# Substitutions in a minibinder against a minor tail protein

The target is a minor tail protein from Actinomycetes.

Target sequence: MTLDHGHAGGALAAGAGIPLPGDGRATTLWRVERWGADATRWATLRLDRAPTDRDFARLRVAPYAVTEHLGNVLCTAGWTRLLNLAGGLGGQAYDNTHTRIGVGNGTVTAGGGSVPAVAADTDLAAASGAANRWFQLVTASTGGPTVGGTVPKTLTYVAVFGGSDGNFAWNEMGLDAGTASGATVTAPLLNHATSIAQGTKAAGQTWTATATLSFT

Starting minibinder: MDIFARFAAGDDPDAFLLPPGFTEDDIRRLLADPAFSSSDFAAIRADLREVLETGDIESLRERYRRDDDDDD

Backbone model:
């Protein structure tokens, strides 16, 4: 791979070093799909339960809008957790019953100042409480979180934000580990994306967030 | 009960998209209902307009057949 370069000393190997945390070696594609309140109400009544993105697809109900944002900062605490898991040193795995996608309305401050997200982040910037932030358990399915791709390999999570959750501006996103949906972070963020301005979710709507992590 | 709510009613496995007794006049009322006007429903509206043009409600049944495999 990178060692096919001939080297004659000097600066030939410049830039071959290991990238530092927070540079973009791991990145995330965030996709938000949105269904209106009338579509959500109809599907809820028909299914006698809250609809998922798969339910809408089966019913031939299309999202009224889809947006994507590419990019993140991989948080230092997230790296520590990944290494601990890989090394068998403990910690909750990011499986499909313990991974959450968090969204918040915060204006992110870097190092106590301003955007963008930084590697030291451990939480969303949004103020506490469900009016400003929400972490939603990812959809548990037969496939679990999906490992895909060939090069790069990818890991994909989907979370469904129902009519009462996430009803604020979606300005930031991140993954954490936890056992239940809620407004409070329950493990330091794995990654953090800020200044993403996905729009404002209104009560009664269904929005889904899909996080696809790529490791290059 | 308004027409949109009637359209939402029923999770009977044999009642594909339209509830029992839903007539062509009910379809016309539904297509005129503001709650059904959003872009989320565009494919369903097109299918219902096709039924009004052809009278072939049976082709609609297959498109909205309940799927036993929720993993798709």
């Amino acid at each position: 791979m990178t060692l096919d370069h001939g080297h004659a000393g000097g600066a030939l190997a410049a830039g071959a070093g290991i990238p530092l945390p927070g540079d973009g070696r791991a990145t995330t594609l965030w996709r938000v799909e949105r269904w209106g309140a009338d579509a959500t109400r109809w599907a809820t009544l028909r299914l006698d339960r809250a609809p998922t993105d798969r339910d809408f697809a089966r019913l031939r109900v299309a999202p009224y809008a889809v947006t994507e944002h590419l990019g993140n900062v991989l948080c230092t605490a997230g790296w520590t957790r990944l290494l601990n898991l890989a090394g068998g040193l403990g910690g909750q795995a990011y499986d499909n019953t313990h991974t959450r996608i968090g969204v918040g309305n915060g204006t992110v401050t870097a190092g106590g100042g301003s955007v963008p997200a930084v590697a030291a982040d451990t939480d969303l910037a949004a103020a506490s409480g469900a009016a400003n932030r929400w972490f939603q358990l990812v959809t548990a399915s037969t496939g679990g979180p999906t490992v895909g791709g060939t090069v790069p390999k990818t890991l994909t999570y989907v979370a469904v934000f129902g009519g009462s959750d996430g009803n604020f501006a979606w300005n930031e996103m991140g993954l954490d580990a936890g056992t239940a949906s809620g407004a409070t972070v329950t493990a330091p963020l794995l990654n953090h994306a800020t200044s993403i301005a996905q729009g404002t979710k209104a009560a009664g709507q269904t929005w889904t967030a899909t996080a696809t992590l790529s490791f290059t | 009960m308004d027409i949109f709510a009637r359209f939402a009613a029923g999770d009977d496995p044999d009642a594909f998209l339209l509830p029992p007794g839903f007539t062509e006049d009910d379809i016309r009322r539904l297509l005129a209902d503001p709650a059904f006007s959003s872009s989320d429903f565009a494919a369903i509206r097109a299918d219902l307009r096709e039924v009004l043009e052809t009278g072939d409600i049976e082709s609609l049944r297959e498109r909205y057949r309940r799927d036993d495999d929720d993993d798709d």

All structures and binding outcomes described here are computational predictions, and none has been measured.

1. R63Y+D72Y is predicted to be severely damaging relative to the starting design. Binder Arg63, in helix 4, only grazes target Arg60, and the terminal Asp72 has no lasting contact. The mutant cannot be placed confidently on the target, which such marginal contacts do not explain. The starting sequence remains the working design.

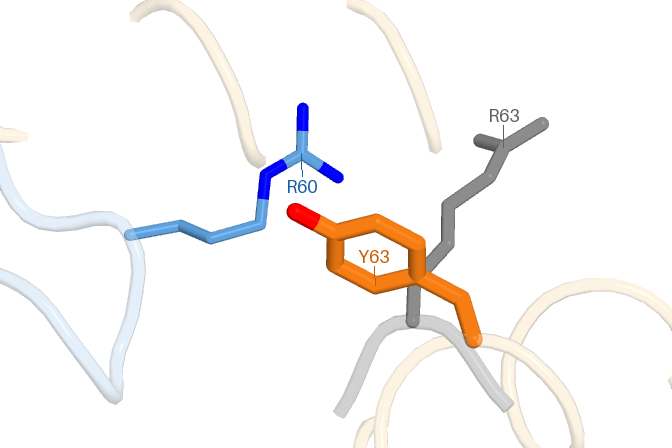
R63Y beside target Arg60, with the old side chain in gray, the new one in orange and the target in blue. In every panel, a dashed line is a polar contact in that particular model; the description keeps to bonds found in a majority of the models.

2. F4L+A8R is predicted to bind far more weakly. In binder helix 1, Phe4 lies against target Asp38, Arg41 and Trp42, and Ala8 against target Trp42 and Leu45. No reliable complex emerges. A long, charged arginine may fit poorly where a methyl group meets hydrophobic side chains, although the pair does not separate the two effects.

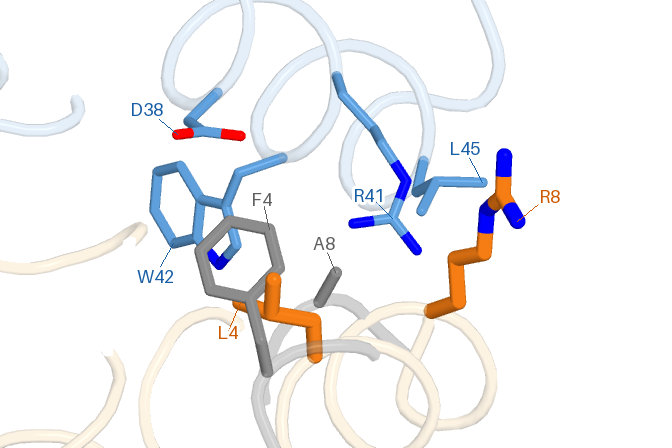
F4L+A8R laid onto the earlier pose, with target Asp38, Arg41, Trp42 and Leu45.

3. A15V+Y64W is predicted to be advantageous and becomes the working design. Binder loop residue 15, previously at the fringe of target Arg46, now hydrogen bonds to it through the backbone. In helix 4, Trp64 keeps the tyrosine's packing on target Arg60 but loses its hydrogen bond, while binder Asp67 gains a salt bridge to that arginine. Branched valine may steady the loop, but either substitution could account for the gain.

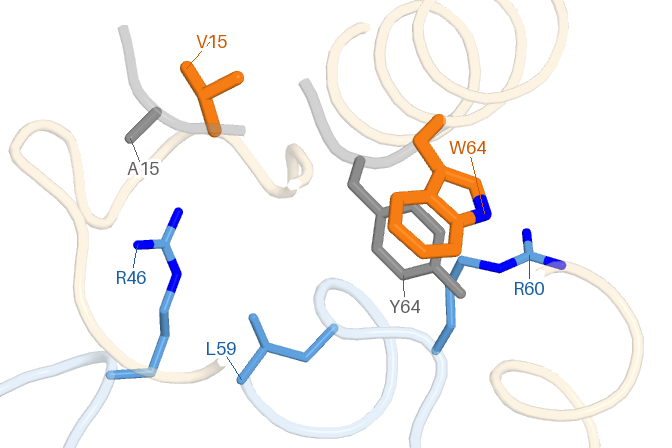
A15V+Y64W with target Arg46, Leu59 and Arg60.

4. For A8L+A35K+D47R, much weaker binding is predicted. Leucine adds bulk where binder Ala8 meets target Trp42 and Leu45, and lysine replaces a loop alanine just within reach of target Asp38 and Arg41. In binder helix 3, Asp47 is salt-bridged to target Arg60, so reversing its charge could turn attraction into repulsion. The mutant's placement is too uncertain to tell these effects apart.

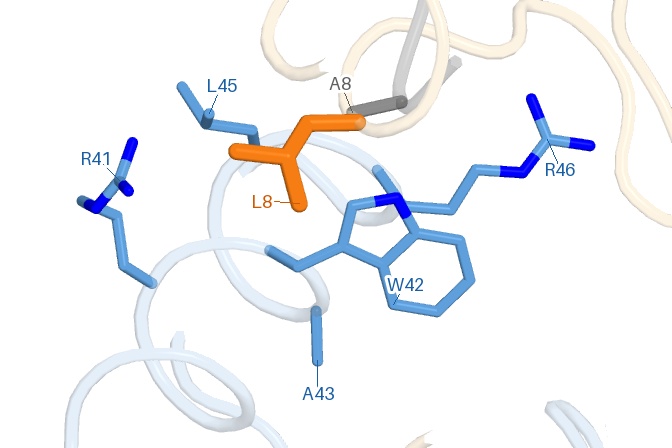
A8L laid onto the earlier pose, with target Arg41, Trp42, Ala43, Leu45 and Arg46.

5. F4G+A8I is predicted to be highly damaging, leaving no credible docked structure. Glycine removes the binder ring that covers target Asp38, Arg41 and Trp42, and may loosen helix 1. One turn along, isoleucine could crowd the spot where Ala8 sits against target Trp42 and Leu45.

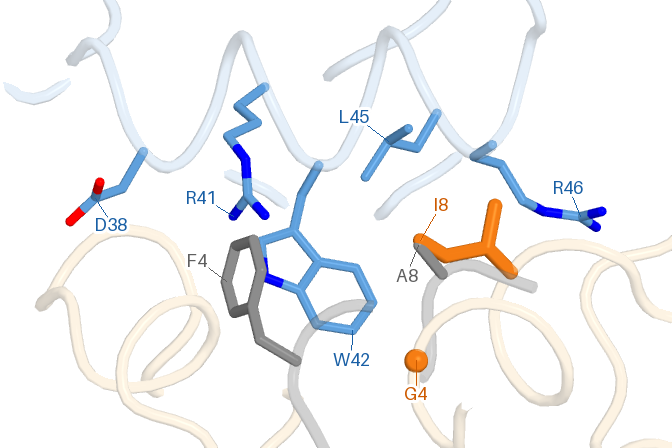
F4G+A8I with target Asp38, Arg41, Trp42, Leu45 and Arg46.

6. A35I+D40W is predicted to bind much more weakly. Binder Ala35 is peripheral, but Asp40, also in a loop, is closely engaged. It hydrogen bonds to the backbone of target Gly36, pairs backbone to backbone with target Ala62, and rests against target Ala39 and Tyr64. The mutant's pose is unresolved, plausibly because a large indole cannot stand in for a compact hydrogen-bond acceptor.

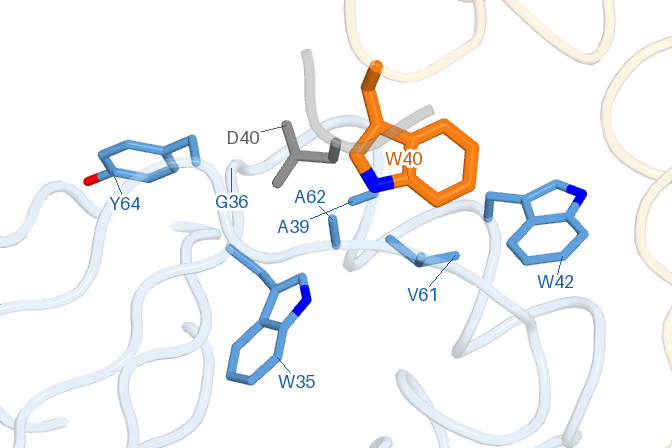
D40W with target Trp35, Gly36, Ala39, Trp42, Val61, Ala62 and Tyr64.

7. F41M+D68N is predicted to do substantial damage and yields no dependable complex. Binder Phe41 reaches from its loop to target Asp38, Ala39, Trp42 and Val61, while Asp68 in helix 4 forms a salt bridge with target Arg58. Flexible methionine lacks the flat ring and asparagine lacks the charge, so either loss could matter.

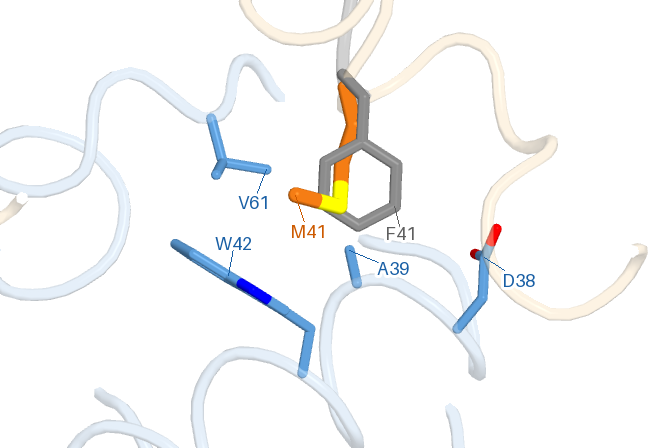
F41M with target Asp38, Ala39, Trp42 and Val61.

8. With F4G+F16N, predicted binding is far weaker and the binder's position is uncertain. Glycine again strips away the helix 1 contact with target Asp38, Arg41 and Trp42. Binder Phe16, in a loop, only brushes target Arg46, Arg58 and Leu59, though a polar replacement might also disturb the loop itself.

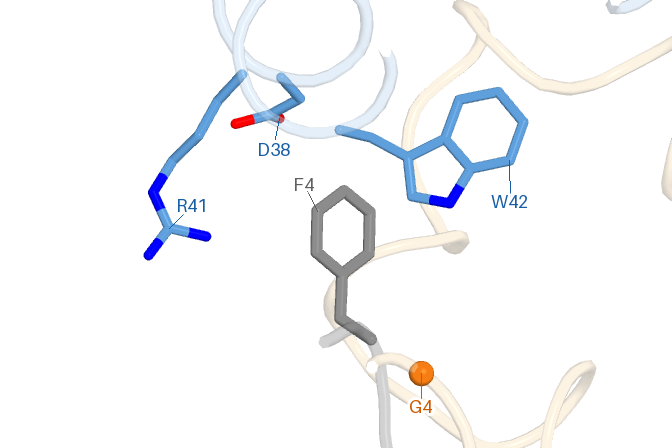
F4G with target Asp38, Arg41 and Trp42.

9. F4A+F16M is predicted to be strongly damaging. These gentler substitutions at the same binder positions still give no trustworthy pose. Alanine suits a helix and methionine is hydrophobic, so one inference is that position 4 needs more than a methyl group to reach target Trp42. An effect of Met16 cannot be excluded.

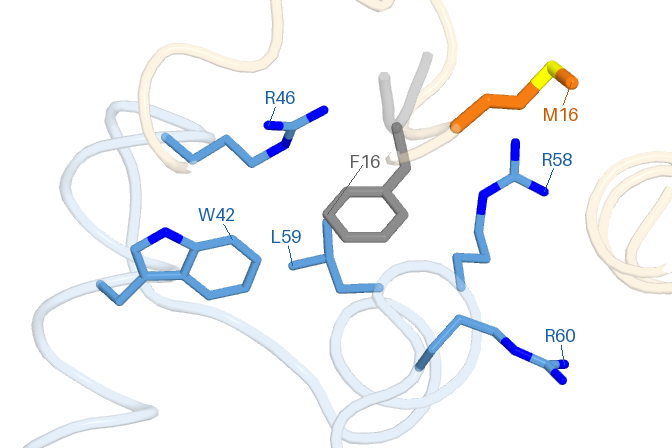
F16M with target Trp42, Arg46, Arg58, Leu59 and Arg60.

10. F7I+V15D is predicted to bind far more weakly. Binder Phe7, in helix 1, presses against target Trp42, and the Val15 backbone hydrogen bonds to target Arg46. Although aspartate offers a complementary charge, no convincing complex forms in the model. Loss of aromatic packing or a change in loop shape may be responsible.

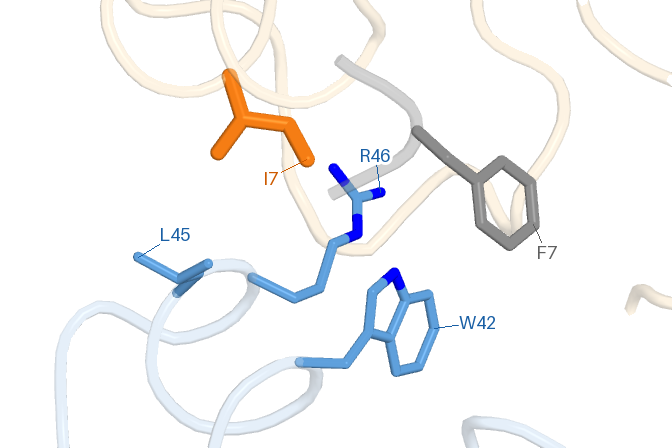
F7I laid onto the earlier pose, with target Trp42, Leu45 and Arg46.

11. Severe damage is predicted for D14T+D40F, whose binding mode remains undetermined. Binder loop residue Asp14 hardly reaches target Arg58, which makes position 40 the likelier cause. Phenylalanine, like tryptophan, adds bulk near target Ala39 and Tyr64 and cannot reproduce the aspartate's hydrogen bond to the target Gly36 backbone.

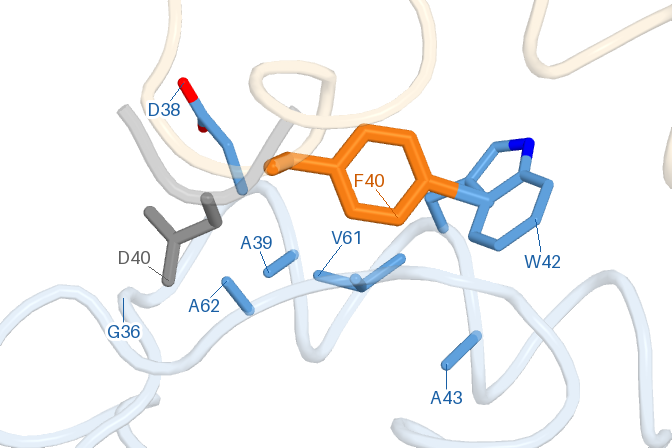
D40F with target Gly36, Asp38, Ala39, Trp42, Ala43, Val61 and Ala62.

12. G10V+L17T is predicted to bind more tightly and is carried forward as the working design. Both binder positions lie in loops and, at this stage, make only glancing contact with target Arg46. Val10 now packs against that arginine, whereas Thr17 stays marginal. Binder Trp64 also gains a backbone hydrogen bond to target Arg60. Valine may help by covering the arginine's aliphatic stem, though its contribution is not isolated.

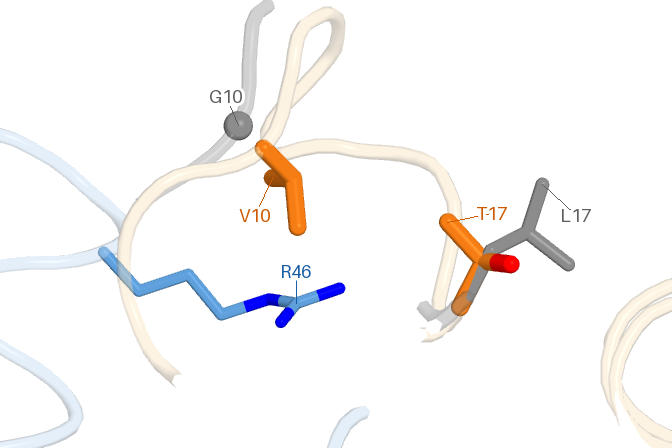
G10V+L17T with target Arg46.

13. F4L+F16L+D67R is predicted to be advantageous, and the working design takes up all three substitutions. Binder Leu4 keeps only target Trp42 among the phenylalanine's partners, while Leu16 retains target Leu59 and Arg60 and adds Trp42. In helix 4, Arg67 lies against target Arg60, trading a salt bridge for a nearby like charge, but binder Asp71 now pairs with that arginine. The binder's Pro13 backbone and Thr17 gain hydrogen bonds to target Arg46. These gains may outweigh the contacts lost from binder Ala8 to target Trp42 and from binder Ile44 and Trp64 to target Arg60. The acceptance of Leu4 points to Arg8 as the problem in mutant 2, although the backgrounds differ.

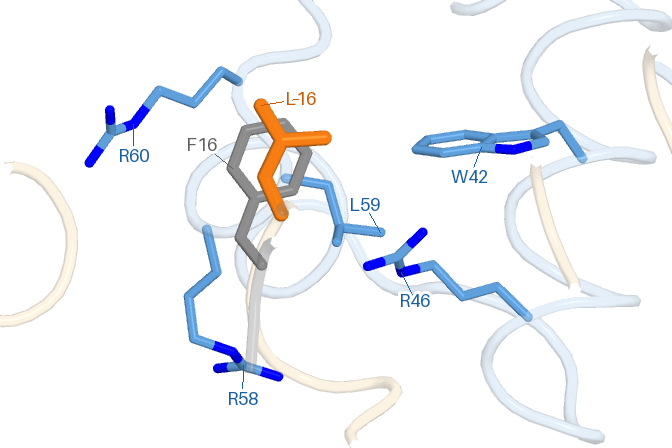
F16L with target Trp42, Arg46, Arg58, Leu59 and Arg60.

14. A8Q+V15T+R67W is predicted to bind much more weakly. Binder Gln8 gives up the alanine's packing on target Leu45, contacting target Trp42 and Arg46 and hydrogen bonding to their backbones. Thr15 keeps the backbone bond to target Arg46, and Trp67 packs on target Arg60 while bonding to the backbones of target Ala57 and Arg58. Binder Asp14 and Asp47 gain salt bridges to target Arg49 and Arg60, respectively. However, binder Asp2, Val10 and Pro13 lose contacts with target Arg41, Arg46 and Leu47, in that order. The new polar bonds may come at the cost of close fit, but the contacts do not explain so large a decline.

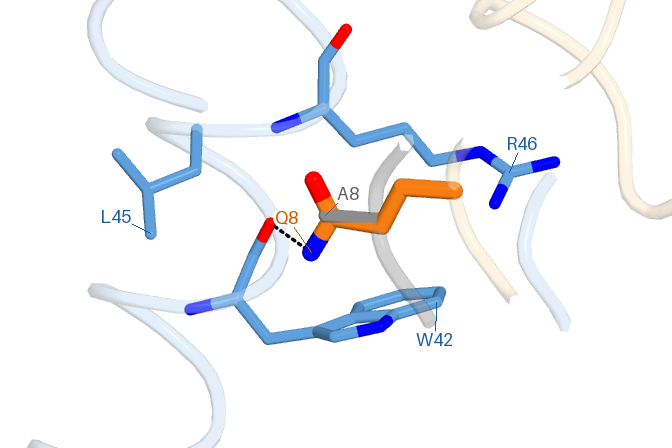
A8Q with target Trp42, Leu45 and Arg46.

15. F7L+L16A+D68L is predicted to be highly damaging. Binder Leu7 still meets target Trp42, and Leu68 packs on target Arg58 where the aspartate only skirted target Arg60. Ala16, however, loses the leucine's packing on target Trp42, Leu59 and Arg60 and barely reaches target Arg46. The bonds from binder Thr17 to target Arg46 and from binder Asp71 to target Arg60 also disappear. A gap at position 16 is the most plausible cause.

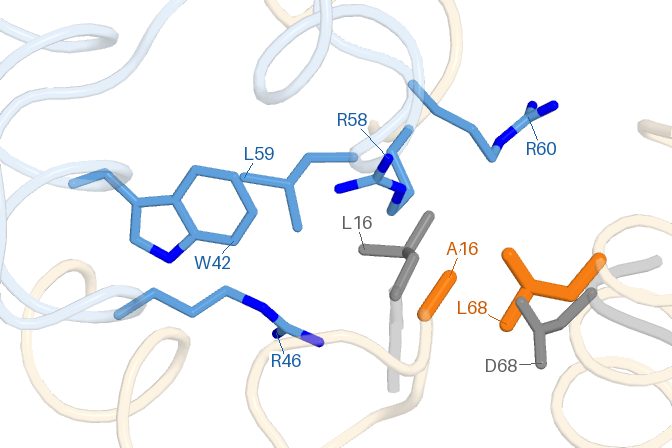
L16A+D68L with target Trp42, Arg46, Arg58, Leu59 and Arg60.

16. A8F+A35L+D40F is predicted to bind far more weakly and cannot be positioned with confidence. All three substitutions enlarge binder side chains already touching the target: Ala8 at Leu45 and Arg46, Ala35 at Asp38, and Asp40 at Ala39 and Tyr64. Crowding is a reasonable inference, compounded by removal of the carboxylate that bonds to target Gly36.

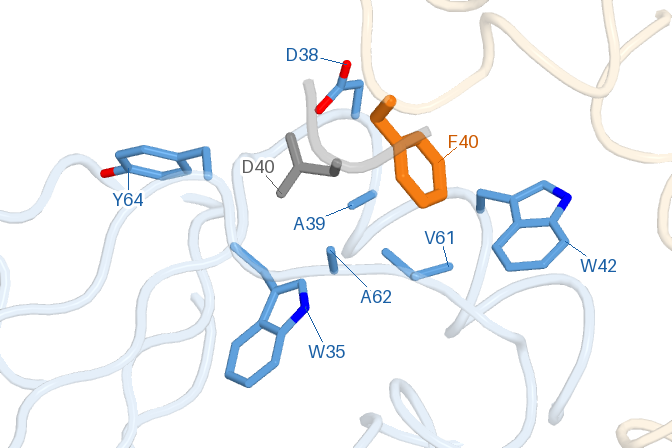
D40F with target Trp35, Asp38, Ala39, Trp42, Val61, Ala62 and Tyr64.

17. F41I+R67A is predicted to be severely damaging, with no reliable pose. Isoleucine replaces the binder ring lying on target Asp38, Ala39 and Trp42, and alanine removes the side chain resting on target Arg60. Together with mutant 7, this suggests that hydrophobicity alone may not suffice at binder position 41, though both mutants carry a second substitution.

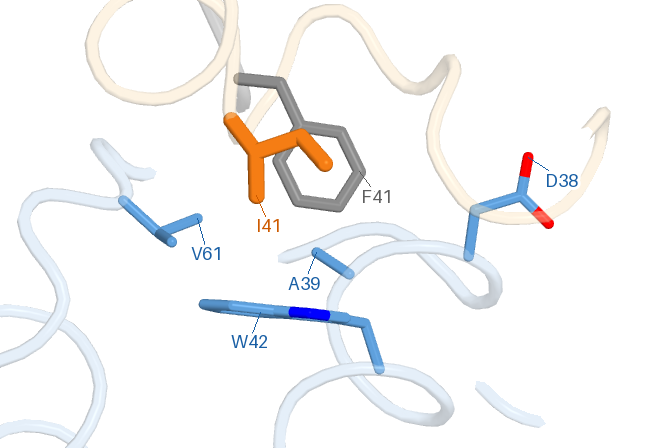
F41I with target Asp38, Ala39, Trp42 and Val61.

18. Much weaker binding is predicted for A8P+D71E. Binder Pro8 exchanges the alanine's packing on target Leu45 and Arg46 for a backbone hydrogen bond to Arg46. Binder Phe7 and Val10 make new contacts with that arginine, but Pro13 and Val15 lose their backbone bonds to it, and Pro13 shifts toward target Arg58. Glu71 keeps its charge yet loses the salt bridge to target Arg60. Proline may distort helix 1 and displace the following loop.

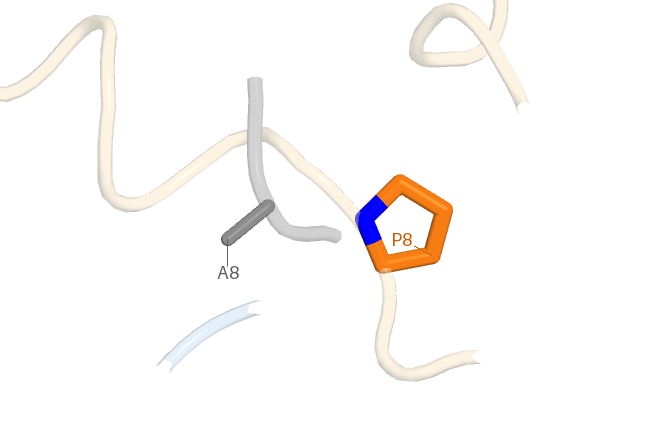
A8P with the old binder laid onto the new pose and no target residue close enough to be drawn.

The best design overall is mutant 13, which carries F4L+G10V+A15V+F16L+L17T+Y64W+D67R. It has a confidently modelled interface and is predicted to bind far more tightly than the starting design.

Final sequence: MDILARFAAVDDPDVLTLPPGFTEDDIRRLLADPAFSSSDFAAIRADLREVLETGDIESLRERWRRRDDDDD

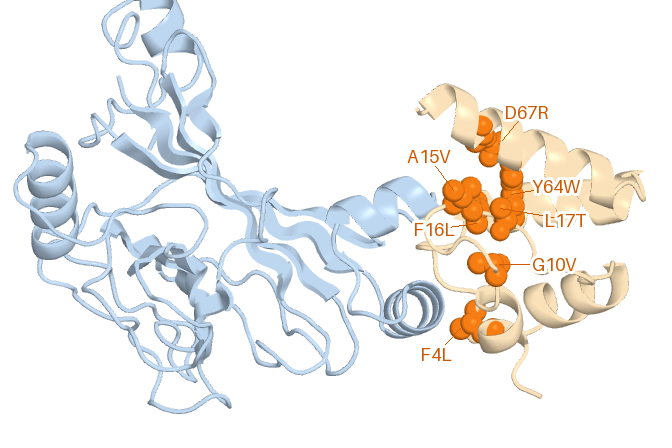
The final complex, with the target in pale blue, the binder in pale orange and side chains that differ from the start as orange spheres.

Because every mutant combines substitutions, preferences at single positions are inferences. The predictions favor a hydrophobic cluster around target Trp42, supplied by binder Leu4, Phe7, Leu16 and Phe41. Leucine serves at positions 4 and 16, while phenylalanine appears preferable at 7 and 41. They also favor a small alanine at binder position 8, against target Leu45 and Arg46, and a compact aspartate at 40, bonded to the target backbone at Gly36 and Ala62.

Target Arg46 appears best served by a loop that offers both packing, from binder Val10 and Pro13, and hydrogen bonds, from Thr17 and the backbones of Pro13 and Val15. Binder Asp2 and Asp71 complement target Arg41 and Arg60, and a like charge at binder position 67 is tolerated in this setting. The predictions disfavor glycine or alanine at binder position 4, alanine or asparagine at 16, larger residues or proline at 8, aromatics at 40, and added polar bonds that displace existing packing.